User: How does a small helical binder grip a surface that mixes water-avoiding side chains with backbone groups needing hydrogen-bond partners? The target is a CheW-like domain-containing protein from Halomonas.

Target sequence: MAIGAPNHSLDAASHVALVLFSAGHTLAAIEARHIAGLAKSAHLPRCANAECLLLNAPLLSVAPTHWLTLQDAKGAWQLGVTGDVVLAHTPITELFPLPSLVASRHVSPALRGLTLANQTVRLLFDGAALNPALALQP

Starting 77-residue minibinder: NEEDRKEIIEALKQIIKLIKILIKALEKLEKEEASNDLDEEERIKLEERKSNVLKVIDLLLSVMSKYIFELFIRQQQ

Predicted starting complex, target first:
């Protein structure tokens, strides 16, 4: 056995990178692989507010403080979010998938699951299933 | 049809399991509140965490309501 401190690396297969944020006052997350950037203002013509897009809110309760850059088939767009925007490496044991959802007036069909860490729950959305046009639908 | 009804029932069971997990999380937060001498800032943060869990439970109950309604319609033939 070689003498020396073991090289402890994180087990990447056991964790997922999530961008944590809020949609209004509701805690949410999107897998980091779907987030291309973070800005303090909207600079792209295609944008939507997370409270409206993710929660189907008719009006904002909180003004966005940060803008995440995502991609869809038409290119880059920005999602306006609130709260602290944090990158977290979340154990997969803290992710709880949801069954396929029927259309709901209360949340986007992009909702895929929940995260629960230290008794804090977040809604986990599929960033690939989002686009700004969904917020403009009646 | 019977396959669609079984899928709805399984979705309901999964949602109920998640609600039970969230209720346990809420119970742990209430224990933490009762077991600690919290200052005002800590108390406010704890209430926000409890409110967060309750909001998600309410969302899941709303989704269950839609699945239950769908199951009822399919059973009426």
């Amino acid at each position: 056995m070689a003498i020396g401190a073991p090289n402890h690396s994180l087990d990447a297969a056991s964790h997922v990178a999530l961008v944590l944020f809020s949609a209004g006052h509701t805690l949410a997350a999107i897998e980091a692989r779907h987030i291309a950037g973070l800005a303090k203002s909207a600079h792209l013509p295609r944008c939507a507010n997370a409270e409206c897009l993710l929660l189907n809110a008719p009006l904002l309760s909180v003004a966005p403080t940060h803008w995440l850059t995502l991609q869809d088939a038409k290119g880059a767009w920005q999602l306006g979010v609130t709260g602290d925007v944090v990158l977290a490496h979340t154990p997969i044991t803290e992710l709880f998938p949801l069954p396929s959802l029927v259309a709901s007036r209360h949340v986007s069909p992009a909702l895929r699951g929940l995260t629960l860490a230290n008794q804090t729950v977040r809604l986990l959305f599929d960033g690939a299933a989002l686009n700004p046009a969904l917020a403009l639908q009646p | 049809n019977e396959e669609d009804r079984k899928e709805i029932i399984e979705a309901l069971k999964q949602i109920i399991k998640l609600i039970k997990i969230l209720i346990k999380a809420l119970e742990k937060l209430e224990k933490e509140e009762a077991s600690n001498d919290l200052d005002e800032e800590e108390r406010i943060k704890l209430e926000e965490r409890k409110s967060n869990v309750l909001k998600v439970i309410d969302l899941l109950l709303s989704v269950m309501s839609k699945y239950i309604f769908e199951l009822f319609i399919r059973q009426q033939q």

Reply: It has to cover the nonpolar patches while leaving polar groups satisfied. Here binder helix 1 runs past target F96, P99 and Q119, and helix 2 past target L27, V121 and the loop around L101. Every structure and effect described comes from computer prediction rather than measurement. Each design makes replacements in the best binder so far, called the reference, and is compared with it.

User: Quick sanity check on V63F: gain, loss, or wash?

Reply: A predicted gain. On helix 2, valine only grazes target L101, whereas phenylalanine rests against target V102, V107 and L111. The larger ring probably fills a hydrophobic space that valine cannot reach. V63F joins the reference.

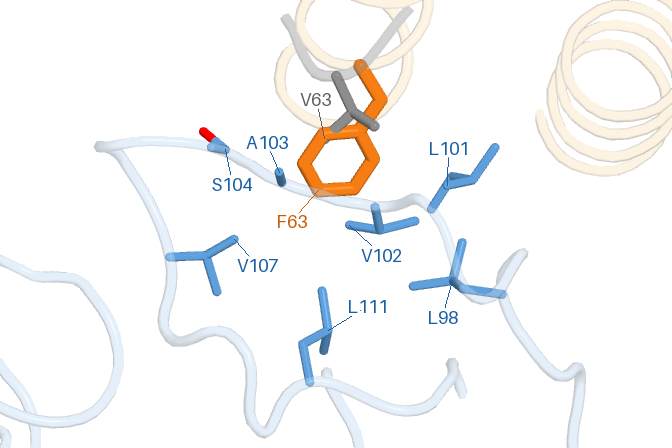
V63F, with the old side chain gray, the new one orange, and target residues including V102, V107 and L111 blue. Throughout, dashed lines are the polar contacts of just the one model drawn; some don't hold up in repeat predictions, and the text doesn't count them.

User: Would L18K with A25L leave the binder binding any differently from the reference?

Reply: Yes, far more weakly, by prediction. In the reference, these helix 1 residues both meet the target: L18 at target F96, A25 at target L116 and Q119. The variant cannot be placed reliably, so its contacts are unknown. Burying lysine's charge or crowding alanine's space could each be costly, but the pair does not separate them. Neither is kept.

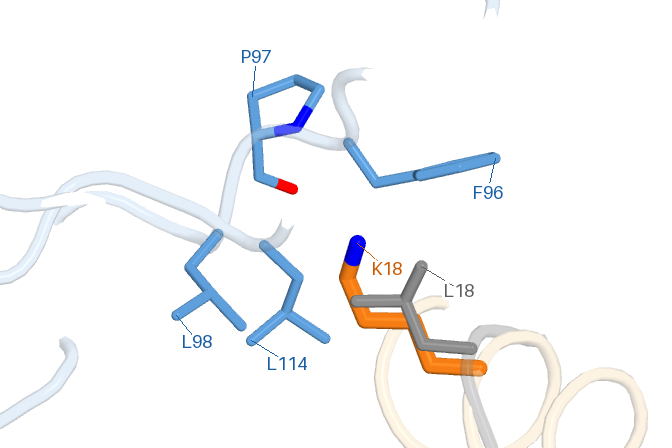
L18K laid onto the earlier design's pose, near target F96, P97, L98 and L114.

User: Briefly: Y67G and binding?

Reply: Essentially no predicted effect. The helix 2 tyrosine lies against target L101 and V102 and hydrogen-bonds to their backbone, while glycine just brushes L101. New contacts elsewhere may compensate, including binder R49 bonding to target T120 and binder V53 meeting target V121. The reference keeps Y67.

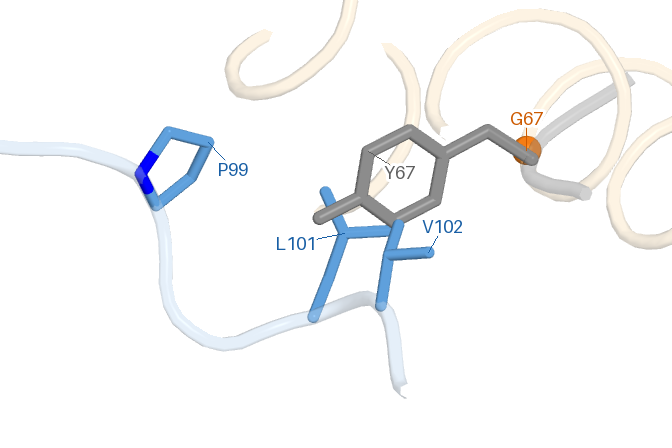
Y67G beside target P99, L101 and V102.

User: For the K66R variant, which way does binding move, if at all?

Reply: Neither way, as modelled. Lysine on helix 2 only skims target A103, S104 and R105, and arginine finds no lasting partner. The charge is preserved, and there seems to be little contact to lose. K66 stays.

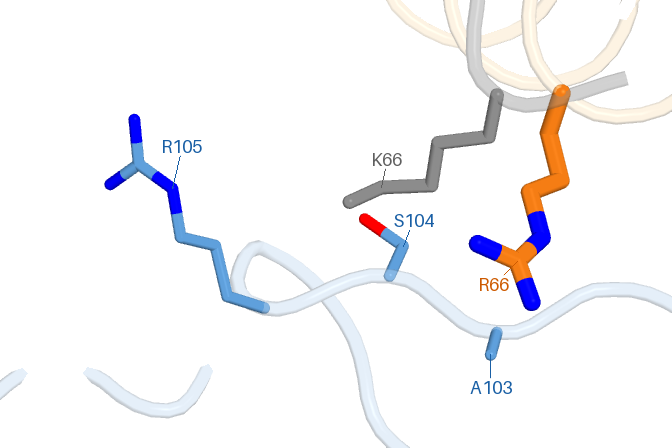
K66R near target A103, S104 and R105.

User: L29A with Y67P: gain, loss, or wash?

Reply: A predicted loss. Position 29 on helix 1 lets go of target Q119, and position 67 of target L101 and V102. Binder R49 also loses its bond to the target N118 backbone. Since glycine is tolerated at 67, losing tyrosine alone is an unlikely explanation. Proline may distort the helix, the shorter side chain at 29 may matter, or both. Neither is kept.

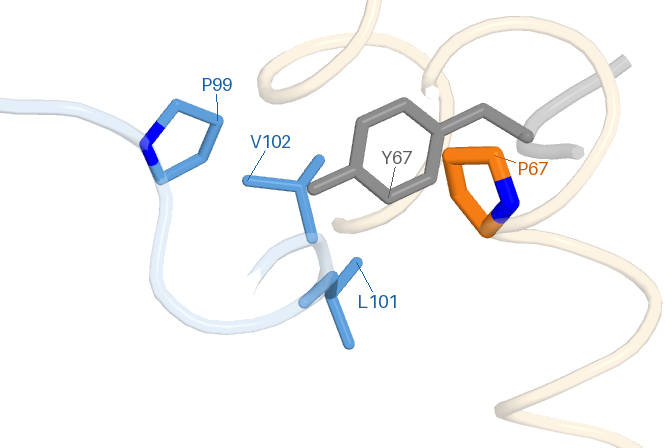
Y67P beside target P99, L101 and V102.

User: Would S62N make binding any different from the reference?

Reply: No, it is expected to be about the same. Serine on helix 2 has no regular target partner, and asparagine only just reaches target S104 and H106. Other contacts shift both ways: binder V53 gains target V121, for example, while binder V56 and L59 lose target L123. S62 stays.

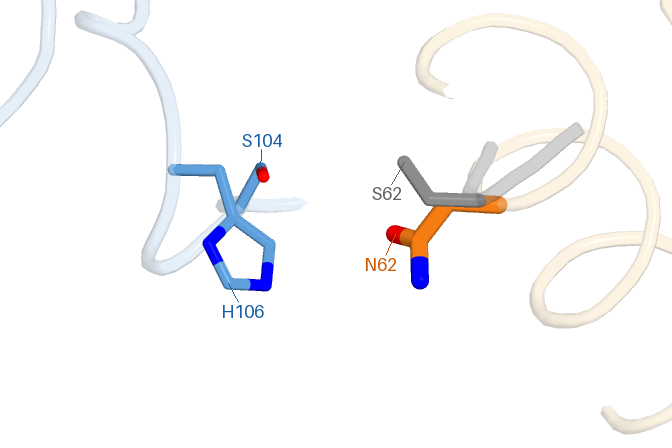
S62N near target S104 and H106.

User: Briefly: E48F plus N52Q, and binding?

Reply: They improve it in the prediction. On helix 2, glutamate 48 makes no consistent contact, but phenylalanine leans on target L27. Position 52 also touches that leucine, before and after, while its hydrogen bonding moves from the backbone of target V121 to that of target H25 and L27. A ring plausibly suits the leucine, and a longer amide the nearby backbone, though neither replacement can be credited alone. Both join V63F in the reference.

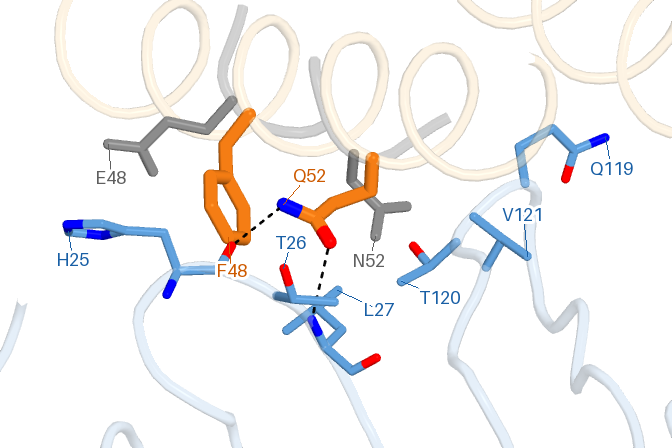
N52Q and E48F with target residues including H25, L27 and V121.

User: For Y67L, what is the direction of any change in binding?

Reply: No directional change is predicted. In this reference, tyrosine bonds to the target S100 backbone and touches target V102, while leucine sits against target L101. Binder I8 and A11 also gain contact with target L101, perhaps offsetting the lost hydrogen bonding. Y67 stays.

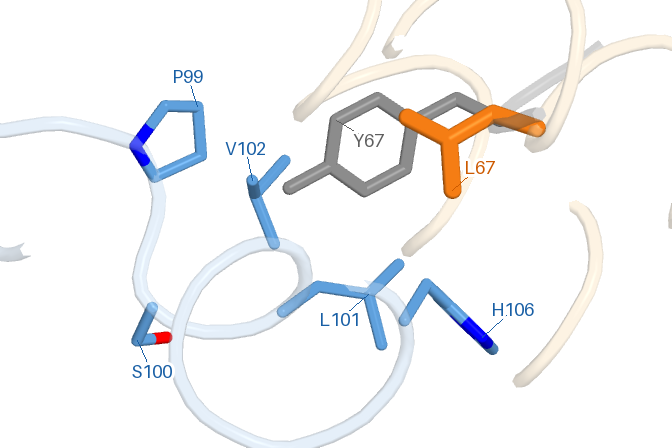
Y67L with target residues including S100, L101 and V102.

User: Quick check on L29F: gain, loss, or wash?

Reply: A computed loss. Both side chains touch target Q119, but with phenylalanine, binder A25 loses target L116, binder K28 loses target Q119, and binder R49 loses its bond to the target N118 backbone. The bulky ring may push its neighbours away from this loop. L29 stays.

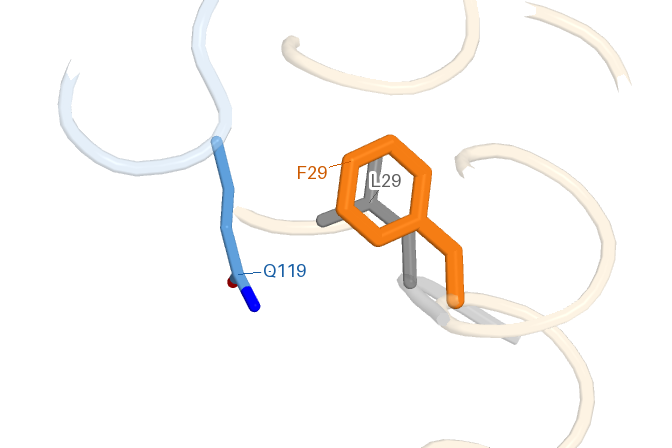
L29F beside target Q119.

User: Would Q52Y leave the binder holding the target any differently?

Reply: Yes, predicted binding is much weaker. Glutamine bonds to the backbone of target H25 and L27, while the tyrosine variant has no dependable modelled position to inspect. Asparagine and glutamine both find backbone partners here, so a large, rigid ring probably cannot fit or bond as those amides do. Q52 stays.

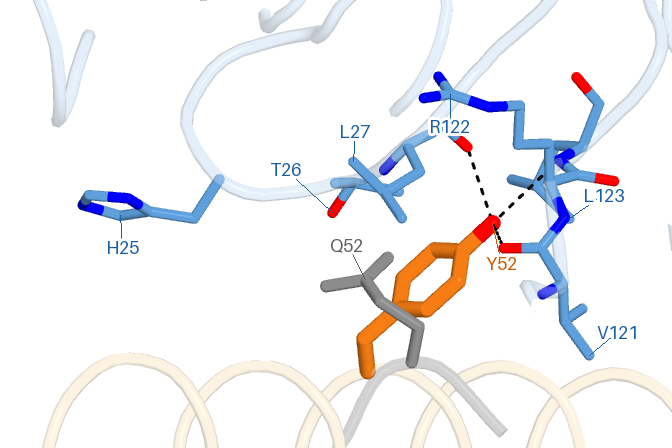
Q52Y with target residues including H25, L27 and V121.

User: In brief: I21L and binding?

Reply: No real effect is expected. Isoleucine on helix 1 touches target F96, and leucine keeps that contact while adding target L116. These equally sized hydrophobic residues seem interchangeable here, and an extra contact need not bring a benefit. I21 stays.

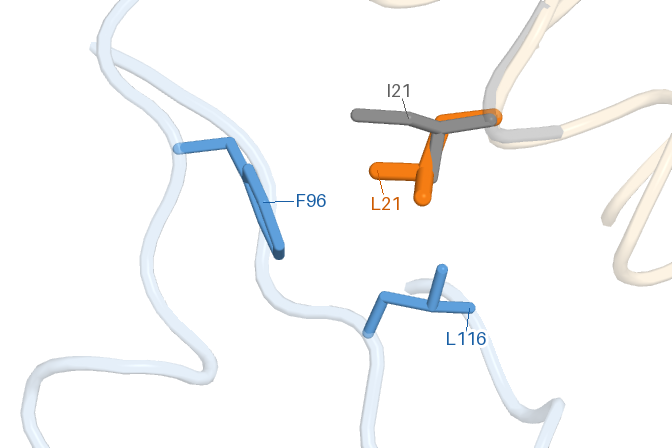
I21L beside target F96 and L116.

User: For A25I with L59F, indicate the direction of any change in binding.

Reply: Downward: modelled binding deteriorates greatly. Position 25 still meets target L116 and Q119, while position 59 on helix 2 keeps target V107 and trades target L123 for L111. Binder F63 loses target V107 and L111, and binder L29 loses target Q119. The new ring may compete with F63, and isoleucine may wedge helix 1 outward, but their shares are unresolved. Neither is kept.

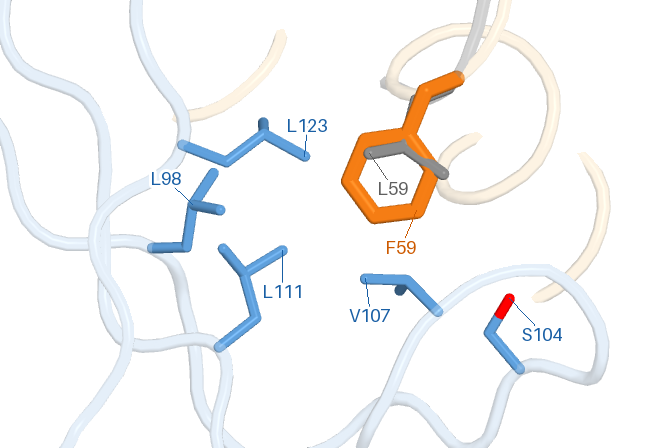
L59F with target residues including V107, L111 and L123.

User: Is Q14H a gain, a loss, or a wash?

Reply: A predicted wash. On helix 1, histidine hydrogen-bonds to the target P97 backbone and lies against target P99, just as glutamine does. It apparently does the same job, despite some rearranged contacts elsewhere. Q14 stays.

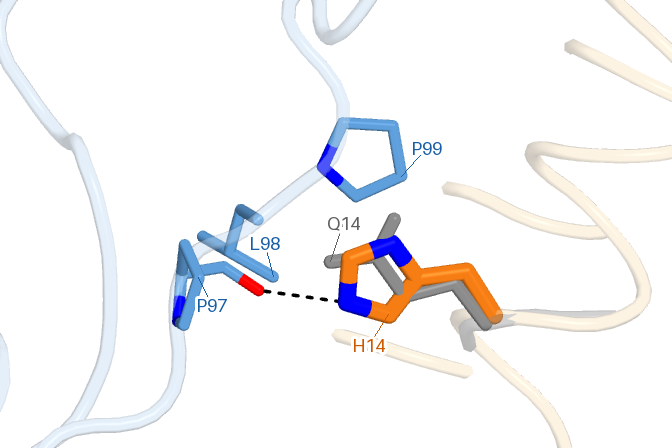
Q14H beside target P97, L98 and P99.

User: Would I21L with D37G bind any differently from the reference?

Reply: No, essentially no differently, as computed. Leucine again adds target L116 to the contact with target F96. Position 37 lies in a binder loop and has no persistent target contact as either aspartate or glycine. Neither is kept.

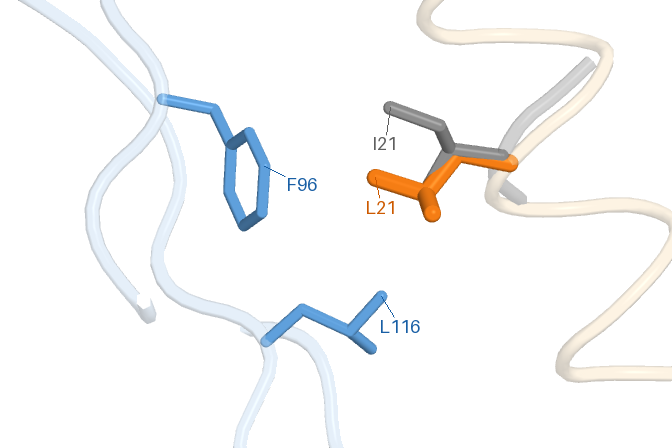
I21L with target F96 and L116.

User: Briefly: Q14H plus R49K, and binding?

Reply: No appreciable predicted effect. Histidine retains the contacts with target P97 and P99. On helix 2, arginine bonds to target T120 and the target N118 backbone, while lysine keeps only the latter, suggesting that the T120 bond is dispensable. The reference stands.

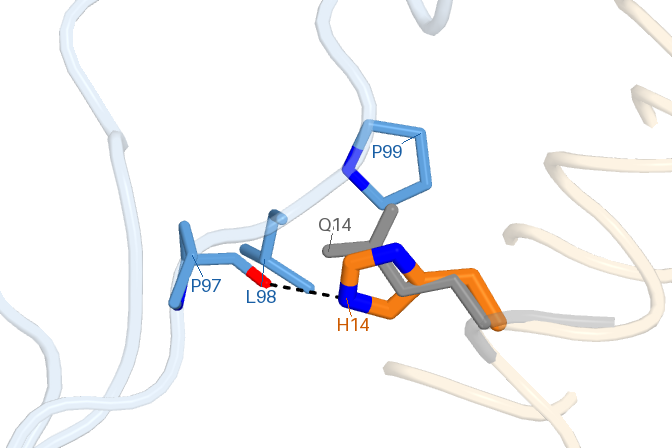
Q14H near target P97, L98 and P99.

User: For Q14H with K28Q, which way does binding move, if at all?

Reply: Neither way, by prediction. Position 14 keeps its contacts, and position 28 on helix 1 touches target Q119 as lysine or glutamine, so its charge appears unnecessary. Neither is kept.

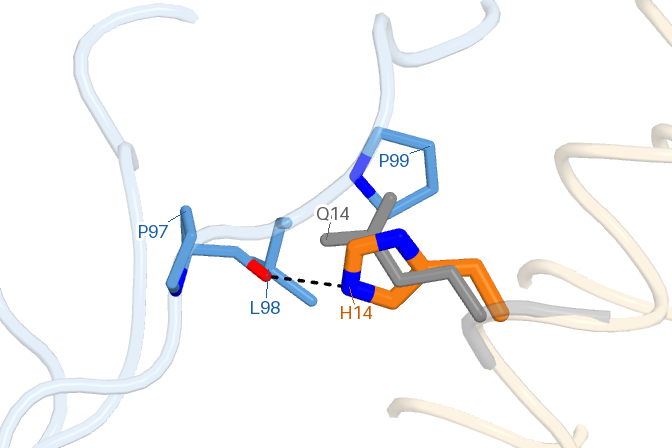
Q14H with target P97, L98 and P99.

User: Which design is best overall?

Reply: The one carrying V63F, E48F and N52Q. It is predicted to bind far better than the start, and its interface is modelled with confidence.

Its sequence: NEEDRKEIIEALKQIIKLIKILIKALEKLEKEEASNDLDEEERIKLEFRKSQVLKVIDLLLSFMSKYIFELFIRQQQ

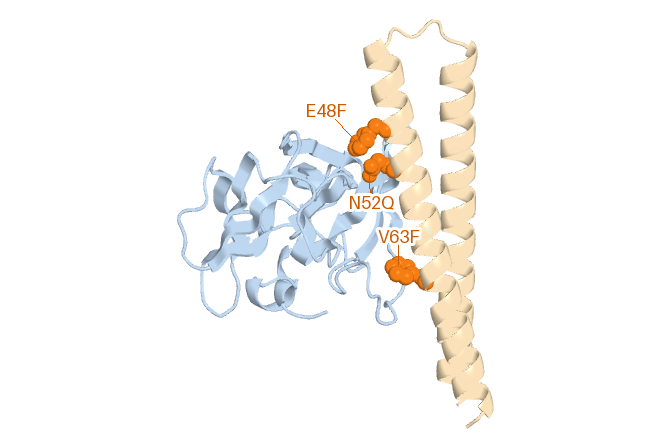
The whole final complex, with the target pale blue, the binder pale orange, and side chains that differ from the start as orange spheres.

User: What does this target want from a binder?

Reply: The predictions favor a closely fitted hydrophobic face with hydrogen bonds to the target's backbone. On helix 1, binder I15, L18, I21 and L22 together cover target F96, L98, P99, L116 and V121. On helix 2, binder V53, V56 and L59 cover target V107, L114, V121 and L123. Most of these roles rest on modelled contacts alone. The clearest single preference is for phenylalanine over valine at binder 63, against target V107 and L111.

Near target L27, the predictions favor binder F48 and Q52 together, a ring for the leucine and an amide for the backbone. Binder 14, 49 and 55 supply further backbone bonds, with histidine tolerated at 14 and lysine at 49. Binder 62, 66 and 67 accept some variation.

They disfavor added bulk where the fit seems already close, specifically phenylalanine at binder 29 and tyrosine at 52. Lysine at 18, larger residues at 25, phenylalanine at 59, alanine at 29 and proline at 67 also warrant caution, although each appears only in a paired design with weaker predicted binding.